# Reading an Interface: A Minibinder for a Bacteroidota Peptidase M23 Domain-Containing Protein

The target is a peptidase M23 domain-containing protein from Bacteroidota.

Target sequence: MKLYKFKYSLLFISILLTTVNCSKNDTFDNNAGGGEPLIADGCDGYAYPNWVTSPHKLPYPVGQSYRIGLSHCSGAEHSVGLPDQFAIDILMDIGTLVTAARAGYIVYVEESGLDFEETNNVVVLLDEDSYFMQYQHLTHNGAIVEEGQFVEAGDPIGYSGASGNARAPHLHFVATDWDFSKPYGTYPYESFQITFSNTAENPRSLIQNETYEALPY

Starting binder, 64 residues: MSEKVTEEEARKIGEKEKNPKEVQVAPFSEGFYLVVVTYEEDGKTKRLLLIVRPDGKVIRIPLD

The two are predicted to dock like this:
């Protein structure tokens, strides 16, 4: 007695069979085992906020479109259970303008690192709900903002890069909670799932390998 | 030879602010701390953010 979900998961395999016609590549990970796909949009078992009413805007200027690399629970540093499991990598050339996803205060700026070297350049924004928005892998001297500065959604933050030993240029963008009940040394902060209200439908956040345009808001 | 602010020193800076109900400290790098001071004023809970730099300079941001 076979489960019908199993059969419909195999119908998704027709998409995998299409990609199997390519030369055997590692992006083809064996997700054809029964049941639900091993790679799901978003993180399994987490409720996502309503994307239509999300306070978050894409962290780049209106009218720009970028392709998503790793996303929520999609593997590597974004794997399930890791601190950055809810991070989003946005593929960008070095020096691409990035913007505030929502209003808040800039609370930390590191910009001394060189692209493709160890020091990770970061801008951290504390929003009005006391959550952090982190902009990582910025280029050398690439911050437009300074600590204590207030910004609105859409305001310039800085320029993307490849600092912090990034394998390729991108923005690593992550929303994190600040759990003050934890002892010192439980850093980094836990990431949490967000959605974006100024783009195409994203009920479980942005999907790996898809391209999203920042729409007016 | 403590050239940089420690977490304990950053907490004490926060504890001197207002009459706090709670002081929360998060390190961002060696000697660089974010301190949130929660206090009561006229029956309202309010928050003060301190950005504590390695040289001990403090940037103060009322959050409420």
């Amino acid at each position: 007695m076979k489960l019908y979900k199993f059969k419909y998961s195999l119908l998704f395999i027709s998409i995998l069979l299409t990609t199997v016609n390519c030369s055997k590549n590692d992006t083809f990970d064996n997700n054809a085992g029964g049941g639900e796909p091993l790679i799901a949009d978003g993180c399994d078992g987490y409720a996502y906020p309503n994307w239509v009413t999300s306070p978050h805007k894409l962290p780049y200027p209106v009218g720009q479109s970028y392709r998503i690399g790793l996303s929520h629970c999609s593997g590597a540093e974004h794997s399930v259970g890791l601190p950055d499991q809810f991070a989003i990598d946005i593929l960008m050339d070095i020096g691409t303008l990035v913007t505030a996803a929502r209003a808040g205060y800039i609370v930390y700026v590191e910009e001394s690192g060189l692209d493709f070297e160890e020091t990770n350049n970061v801008v951290v924004l504390l929003d009005e709900d006391s959550y952090f928005m982190q902009y990582q892998h910025l280029t050398h001297n690439g911050a437009i903002v300074e600590e204590g500065q207030f910004v609105e959604a859409g305001d310039p933050i800085g320029y993307s890069g490849a600092s912090g030993n990034a394998r390729a240029p991108h923005l690593h963008f992550v929303a994190t909670d600040w759990d003050f009940s934890k002892p010192y040394g439980t850093y980094p902060y836990e990431s949490f799932q967000i959605t974006f209200s100024n783009t195409a439908e994203n009920p479980r956040s942005l999907i790996q390998n898809e391209t999203y345009e920042a729409l007016p808001y | 030879m403590s050239e940089k602010v420690t977490e304990e020193e950053a907490r004490k800076i926060g504890e001197k602010e207002k009459n706090p109900k709670e002081v929360q400290v998060a390190p961002f790098s060696e000697g660089f701390y974010l301190v949130v001071v929660t206090y009561e004023e006229d029956g309202k809970t309010k928050r003060l953010l301190l950005i504590v730099r390695p040289d001990g300079k403090v940037i103060r941001i009322p959050l409420d």

Every structure and every binding outcome here is a computer prediction; nothing has been measured in the laboratory.

## Trial 1: Ala26Glu/Ile59Met/Leu63Phe

The starting design is the current lead. Its Ala26, on the first strand, rests against the target's Trp178 and Tyr189. Ile59, on the fourth strand, lies against the target's Glu147, and Leu63, in the loop near the end of the chain, makes slight contact with Leu126. If we introduce Ala26Glu/Ile59Met/Leu63Phe, should we expect the binder to improve?

No, expect a large decline. The model no longer settles on a reliable way for the binder to sit on the target, so there are no new contacts to read. One plausible contributor is Glu26, which would bring a negative charge to a place where a small nonpolar residue had met aromatic rings. With three substitutions made together, the blame cannot be assigned. The current lead stays as it was.

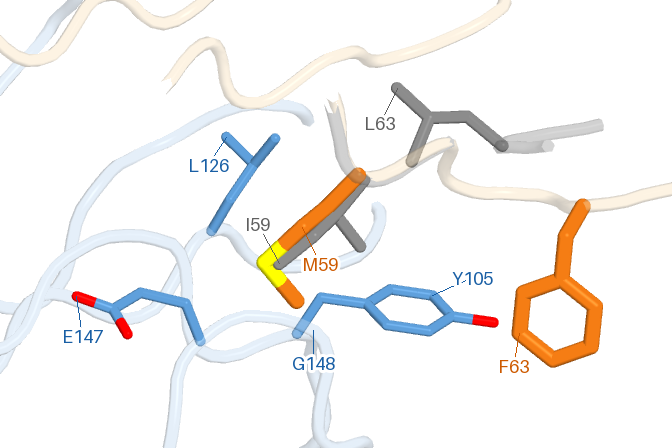
Leu63Phe and Ile59Met, with the variant laid onto the earlier design's pose, near target residues Tyr105, Leu126, Glu147 and Gly148; the old side chains are gray, the new ones orange and the target's residues blue. Only one of the repeated predictions is pictured each time, with dashes for its possible hydrogen bonds; the text goes by what most predictions agree on, which may be fewer bonds.

## Trial 2: Arg53Lys

Binder residue Arg53 is on the third strand, where its positive charge forms a salt bridge with the target's Glu147. Lysine is also positively charged, but has a different shape. What binding outcome should we report for Arg53Lys relative to the current lead?

Likely improved, according to the prediction. Lys53 keeps the salt bridge and also lies against Glu147. The substitution is alone, so the predicted gain belongs to it. The preserved charge probably explains why lysine is tolerated; why it should be better than arginine is less clear, though the added contact may help. Lys53 is carried forward.

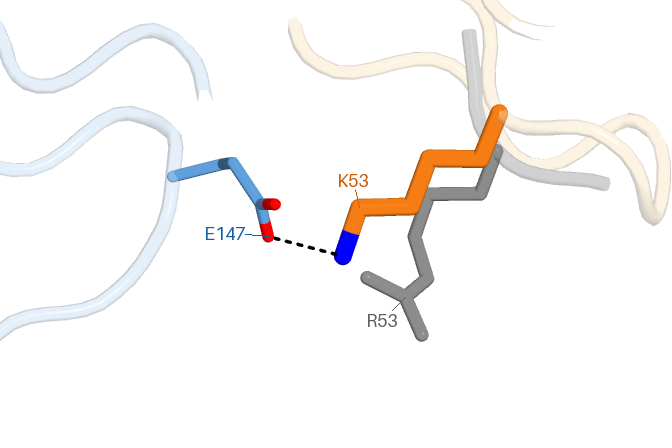
Arg53Lys beside target residue Glu147.

## Trial 3: Ile51Tyr/Lys53His/Pro62Met

Two of these positions are on the third strand. Ile51 sits against the target's Val107 and Glu147, while Lys53 holds its salt bridge to Glu147. Pro62, on the fourth strand, lightly meets Tyr105. How would we evaluate the effect of Ile51Tyr/Lys53His/Pro62Met on affinity?

Affinity is predicted to decrease, and by a large margin. Again the model finds no dependable arrangement, so the fate of each contact is unknown. Histidine is mostly uncharged at neutral pH, so a weaker attraction to Glu147 may be part of the story. The larger Tyr51 and the exchanged Pro62 could matter just as much. None of the three is kept.

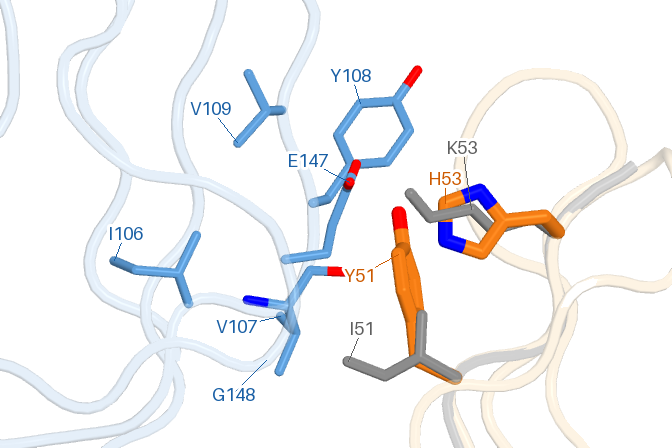
Ile51Tyr and Lys53His, with the variant laid onto the earlier design's pose, near target residues Ile106, Val107, Tyr108, Val109, Glu147 and Gly148.

## Trial 4: Phe28Tyr

Phe28, on the binder's first strand, is set among the target's Tyr108, Val124 and Phe132. Tyrosine keeps the aromatic ring and adds one hydroxyl group. Is the Phe28Tyr variant going to bind the target worse?

Yes, much worse, the model predicts. No trustworthy pose remains, which leaves the new contacts unknown. Because this is the only substitution, the predicted loss can be traced to it. The likely reason is polarity: the hydroxyl may be costly to bury among largely nonpolar neighbors. Phe28 remains in the current lead.

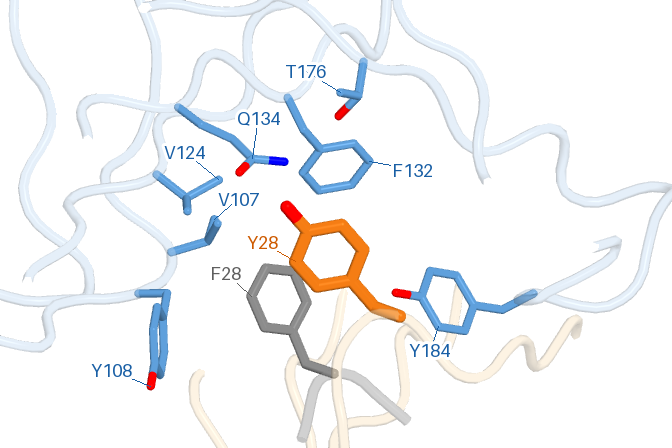
Phe28Tyr near target residues Val107, Tyr108, Val124, Phe132, Gln134, Thr176 and Tyr184.

## Trial 5: Gln24His/Ala26Leu/Ser29Met

All three positions lie along the first strand. Gln24 rests on the target's Phe180, Ala26 touches Trp178 and Phe180, and Ser29 lightly meets Tyr108. Does Gln24His/Ala26Leu/Ser29Met favor or disfavor binding to the target?

It favors binding, by prediction. The binder shifts on the target. Leu26 stays against Phe180, and Met29 now lies against Tyr108 and Val124, while His24 has no lasting contact. Elsewhere, the binder's Glu30 gains contact with Tyr108, and Leu34 loses Val107. The larger nonpolar side chains at 26 and 29 probably help by covering more of the target's nonpolar surface, but the trial does not separate them from His24. All three substitutions join the current lead.

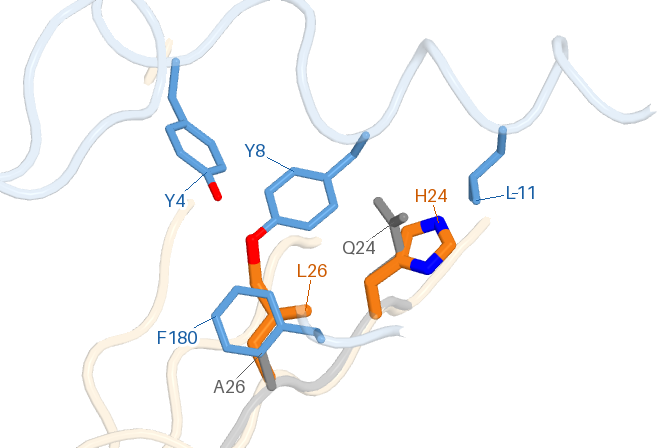
Ala26Leu and Gln24His, with the old binder laid onto the new pose, near target residues Tyr4, Tyr8, Leu11 and Phe180.

## Trial 6: Phe28Val/Met29Val/Leu49Gln

In the shifted pose, Phe28 reaches five target residues: Val107, Tyr108, Val124, Phe132 and Trp178. Its neighbor Met29 lies against Tyr108 and Val124. Leu49, on the third strand, has slight contact with Val107 and Leu126. Is Phe28Val/Met29Val/Leu49Gln expected to increase the affinity of the binder for the target?

No; a large decrease is expected. The prediction offers no reliable pose. Valine is smaller than either phenylalanine or methionine, so lost nonpolar contact is a reasonable suspicion, and Gln49 adds polarity. The three effects cannot be told apart, and the current lead is unchanged.

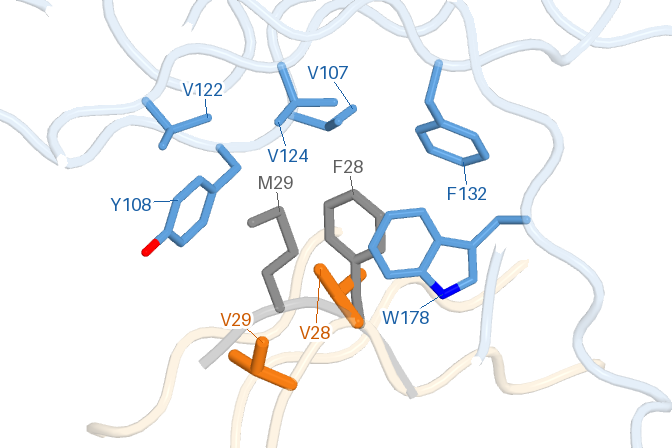
Phe28Val and Met29Val, with the variant laid onto the earlier design's pose, near target residues Val107, Tyr108, Val122, Val124, Phe132 and Trp178.

## Trial 7: Phe28Ile/Lys53Gln

Here Phe28, with the same five target neighbors, becomes isoleucine: still nonpolar, but without a ring. Lys53, which contacts Glu147 and forms a salt bridge with it, becomes glutamine. If we introduced Phe28Ile/Lys53Gln, should we expect the binder to improve?

No, expect a steep decline. Once more, the model commits to no pose. Glutamine is neutral and cannot form the salt bridge to Glu147, which is a likely cost. Losing the aromatic ring at 28 may be another, and the pair does not reveal which matters more. Both original residues stay.

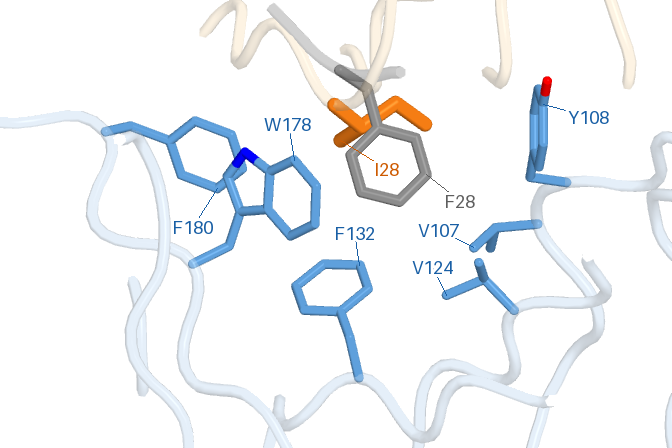
Phe28Ile, with the variant laid onto the earlier design's pose, near target residues Val107, Tyr108, Val124, Phe132, Trp178 and Phe180.

## Trial 8: Pro27Leu/Phe28Tyr/Leu49Phe

Tyrosine returns at position 28, now in a different setting. Pro27, next to it on the first strand, lightly touches the target's Trp178; Leu49 has its slight contacts with Val107 and Leu126. What is the expected outcome of Pro27Leu/Phe28Tyr/Leu49Phe relative to the current lead?

Likely impaired, and severely, in the model's ranking. This time there is a pose to inspect, and it has moved. Tyr28 meets Phe132 and Tyr189 and forms hydrogen bonds with Gln134 and Thr176. Phe49 lies against Leu126, Ser130 and Trp178, Leu27 grazes Pro188, and Pro62 gains Tyr105. Yet Tyr28 gives up Val107, Tyr108, Val124 and Trp178, while Glu30 loses Tyr108, and Phe32 and Lys53 lose their packing against Glu147. The new hydrogen bonds probably do not repay those losses. The set is dropped.

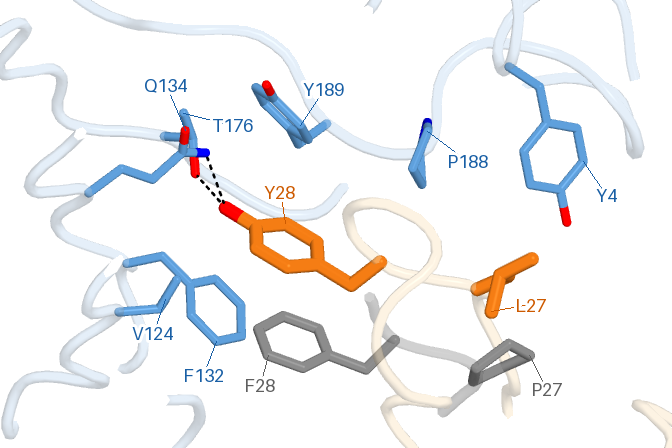
Phe28Tyr and Pro27Leu near target residues Tyr4, Val124, Phe132, Gln134, Thr176, Pro188 and Tyr189.

## Trial 9: Ile61Phe

Ile61 is on the fourth strand, against the target's Tyr105 and Gly148. Phenylalanine would offer a larger, aromatic side chain. How would we evaluate the effect of Ile61Phe on affinity?

Affinity is predicted to decrease. Phe61 keeps Tyr105 and exchanges Gly148 for Val107, but the binder shifts. Leu26 gains Tyr187 and Leu63 gains Trp178, while Glu30 loses Tyr108. The substitution stands alone, so the decline is its own; the added bulk may force the shift, though the contacts do not fully explain the result. Ile61 is retained.

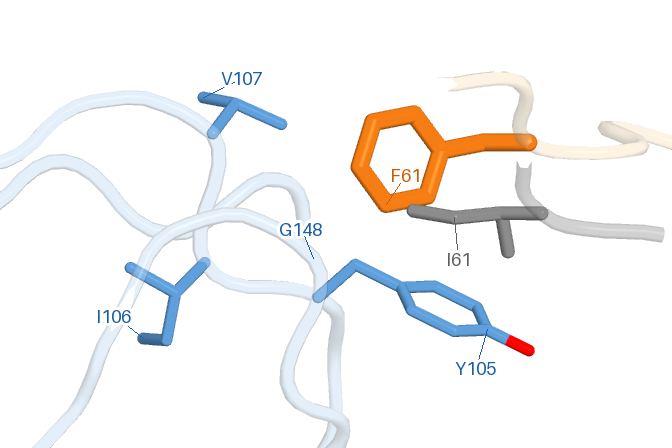
Ile61Phe near target residues Tyr105, Ile106, Val107 and Gly148.

## Trial 10: Arg47Ile/Pro62Phe

Arg47, on the third strand, brushes the target's Tyr4, Lys5 and Phe6. Pro62, on the fourth, lightly meets Tyr105. Is the Arg47Ile/Pro62Phe variant going to bind the target worse?

Yes, much worse, as predicted. No dependable pose emerges. The earlier contacts were slight, so they do not explain so large a drop, nor can the two substitutions be separated. Arg47 and Pro62 both remain.

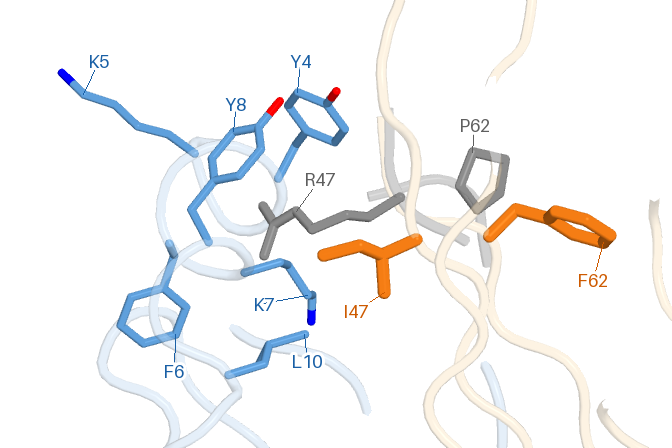
Arg47Ile and Pro62Phe near target residues Tyr4, Lys5, Phe6, Lys7, Tyr8 and Leu10.

## Trial 11: Phe32Thr/Val36Met

Both positions are on the second strand. Phe32 lies against the target's Tyr108 and Glu147, and Val36 against Tyr4. Does Phe32Thr/Val36Met favor or disfavor binding to the target?

It favors binding, the model predicts. Thr32 keeps Tyr108 but releases Glu147; Met36 leaves Tyr4 and makes slight contact with Phe180. The pose shifts, and Leu63 now rests on Tyr105. These changes do not clearly account for the gain, since the substituted residues themselves touch less than before. Threonine's smaller size may ease the fit, but that is only a guess. Both substitutions are carried forward.

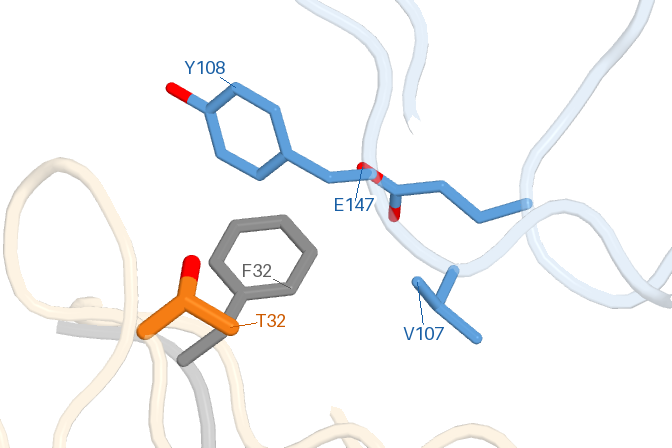
Phe32Thr near target residues Val107, Tyr108 and Glu147.

## Trial 12: His24Phe/Met36Trp

In the current lead's pose, His24 on the first strand lies against the target's Phe180, and Met36 on the second strand makes slight contact with the same residue. Is His24Phe/Met36Trp expected to increase the affinity of the binder for the target?

Yes, an increase is expected. Phe24 stays on Phe180, now as a nonpolar aromatic facing another. Trp36 has slight contact with Leu126 and Phe132. The better match at Phe180 is a likely contributor, but the two substitutions arrive together and share the credit. Both enter the current lead.

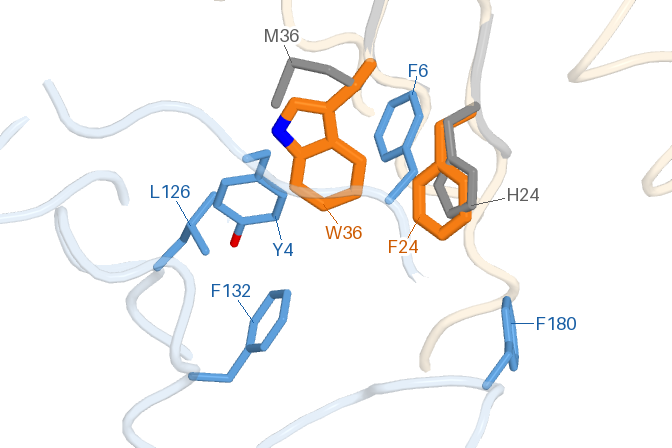
His24Phe and Met36Trp, with the old binder laid onto the new pose, near target residues Tyr4, Phe6, Leu126, Phe132 and Phe180.

## Trial 13: Glu30Asp/Ile59Phe

Glu30, in a loop, lies against the target's Tyr108. Ile59, on the fourth strand, lies against Glu147. If we introduced Glu30Asp/Ile59Phe, should we expect the binder to improve?

No, expect a decline. Both contacts survive: Asp30 still meets Tyr108 and Phe59 still meets Glu147. However, Asp30 also comes close to the target's Glu110, and repulsion between two negative charges is a plausible cost. Phe59 may contribute too. Neither substitution is kept.

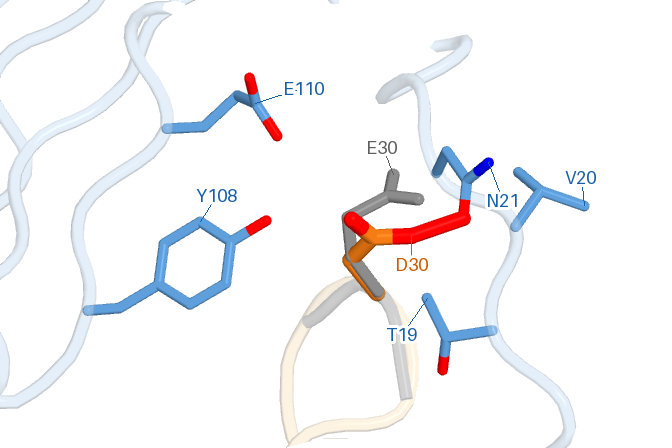
Glu30Asp, with the old binder laid onto the new pose, near target residues Thr19, Val20, Asn21, Tyr108 and Glu110.

## Trial 14: Arg47Met/Ile59Met

Arg47 now has no lasting contact with the target, while Ile59 still lies against Glu147. What is the expected outcome of Arg47Met/Ile59Met relative to the current lead?

Likely impaired, on the model's evidence. Met47 gains Phe6, Met59 keeps Glu147, and Leu63 picks up Tyr4. Against that, Phe24 loses Phe180 and Ile51 loses Glu147. Losing the nonpolar contact at Phe180 may outweigh the gains, but the pair cannot show which substitution is responsible. The current lead holds.

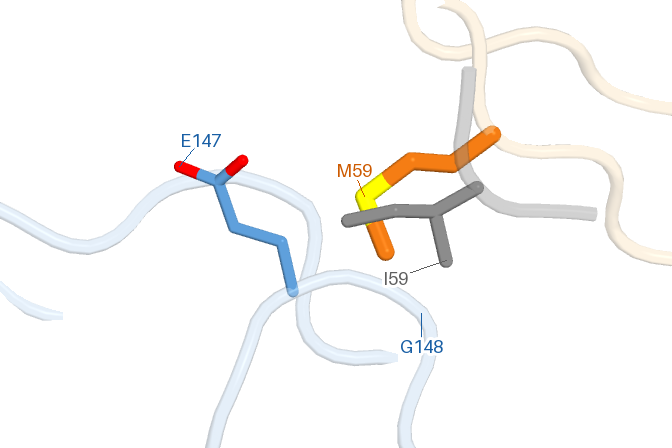
Ile59Met near target residues Glu147 and Gly148.

## Trial 15: Glu22Pro

Glu22 is on the first strand and has no lasting contact with the target. How would we evaluate the effect of Glu22Pro on affinity?

Affinity is predicted to decrease. Pro22 makes no lasting contact either, so the interface does not explain the result. The cause may lie within the binder: proline lacks the backbone hydrogen that strands commonly use for hydrogen bonding. Glu22 stays.

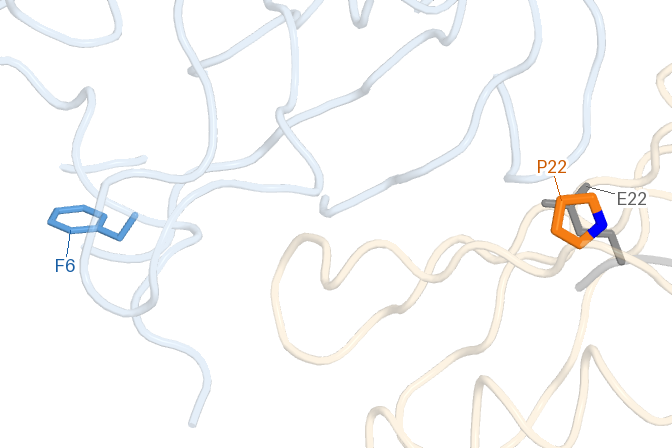
Glu22Pro near target residue Phe6.

## The final design

The best design overall is the one reached in trial 12. It carries Gln24Phe, Ala26Leu, Ser29Met, Phe32Thr, Val36Trp and Arg53Lys relative to the start, and is predicted to bind far better than the starting design.

Final sequence: MSEKVTEEEARKIGEKEKNPKEVFVLPFMEGTYLVWVTYEEDGKTKRLLLIVKPDGKVIRIPLD

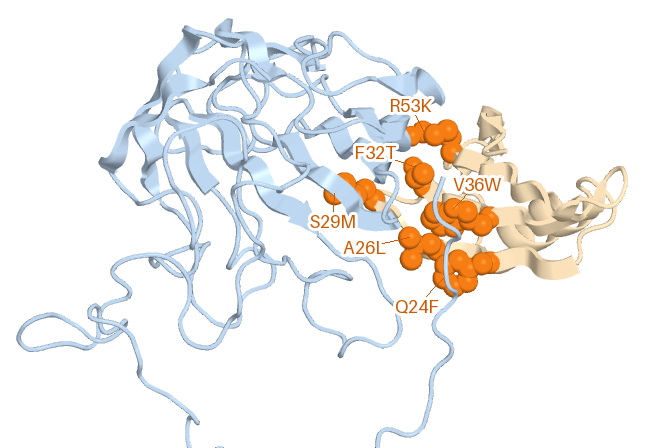
The whole final complex, with the target in pale blue, the binder in pale orange and the side chains that differ from the start as orange spheres.

## What this target wants from a binder

The predictions favor a nonpolar, aromatic center. Phe28 meets the target's Val107, Tyr108, Val124, Phe132 and Trp178. Tyrosine alone there is strongly disfavored, and valine and isoleucine appear only in combinations that fare badly. Around it, they favor Phe24 and Leu26 against Phe180, and Met29 against Tyr108, Val124 and Trp178, though these gains came in groups.

At the target's Glu147, they favor a positive charge. Lysine at 53 improves on arginine, while histidine and glutamine occur only in failing combinations. Isoleucine suits the neighboring positions 51, 59 and 61; the evidence is cleanest at 61, where phenylalanine alone is worse.

Some advice is more tentative. Keep Glu30 beside Tyr108, since aspartate may come too near Glu110. Keep Arg47 and Pro62, whose replacements appear only in losing combinations. Thr32 and Trp36 belong to the best design, but their contacts do not explain their value.

What the predictions warn against is polarity at the center, loss of positive charge facing Glu147, and proline at position 22, even though that residue does not touch the target.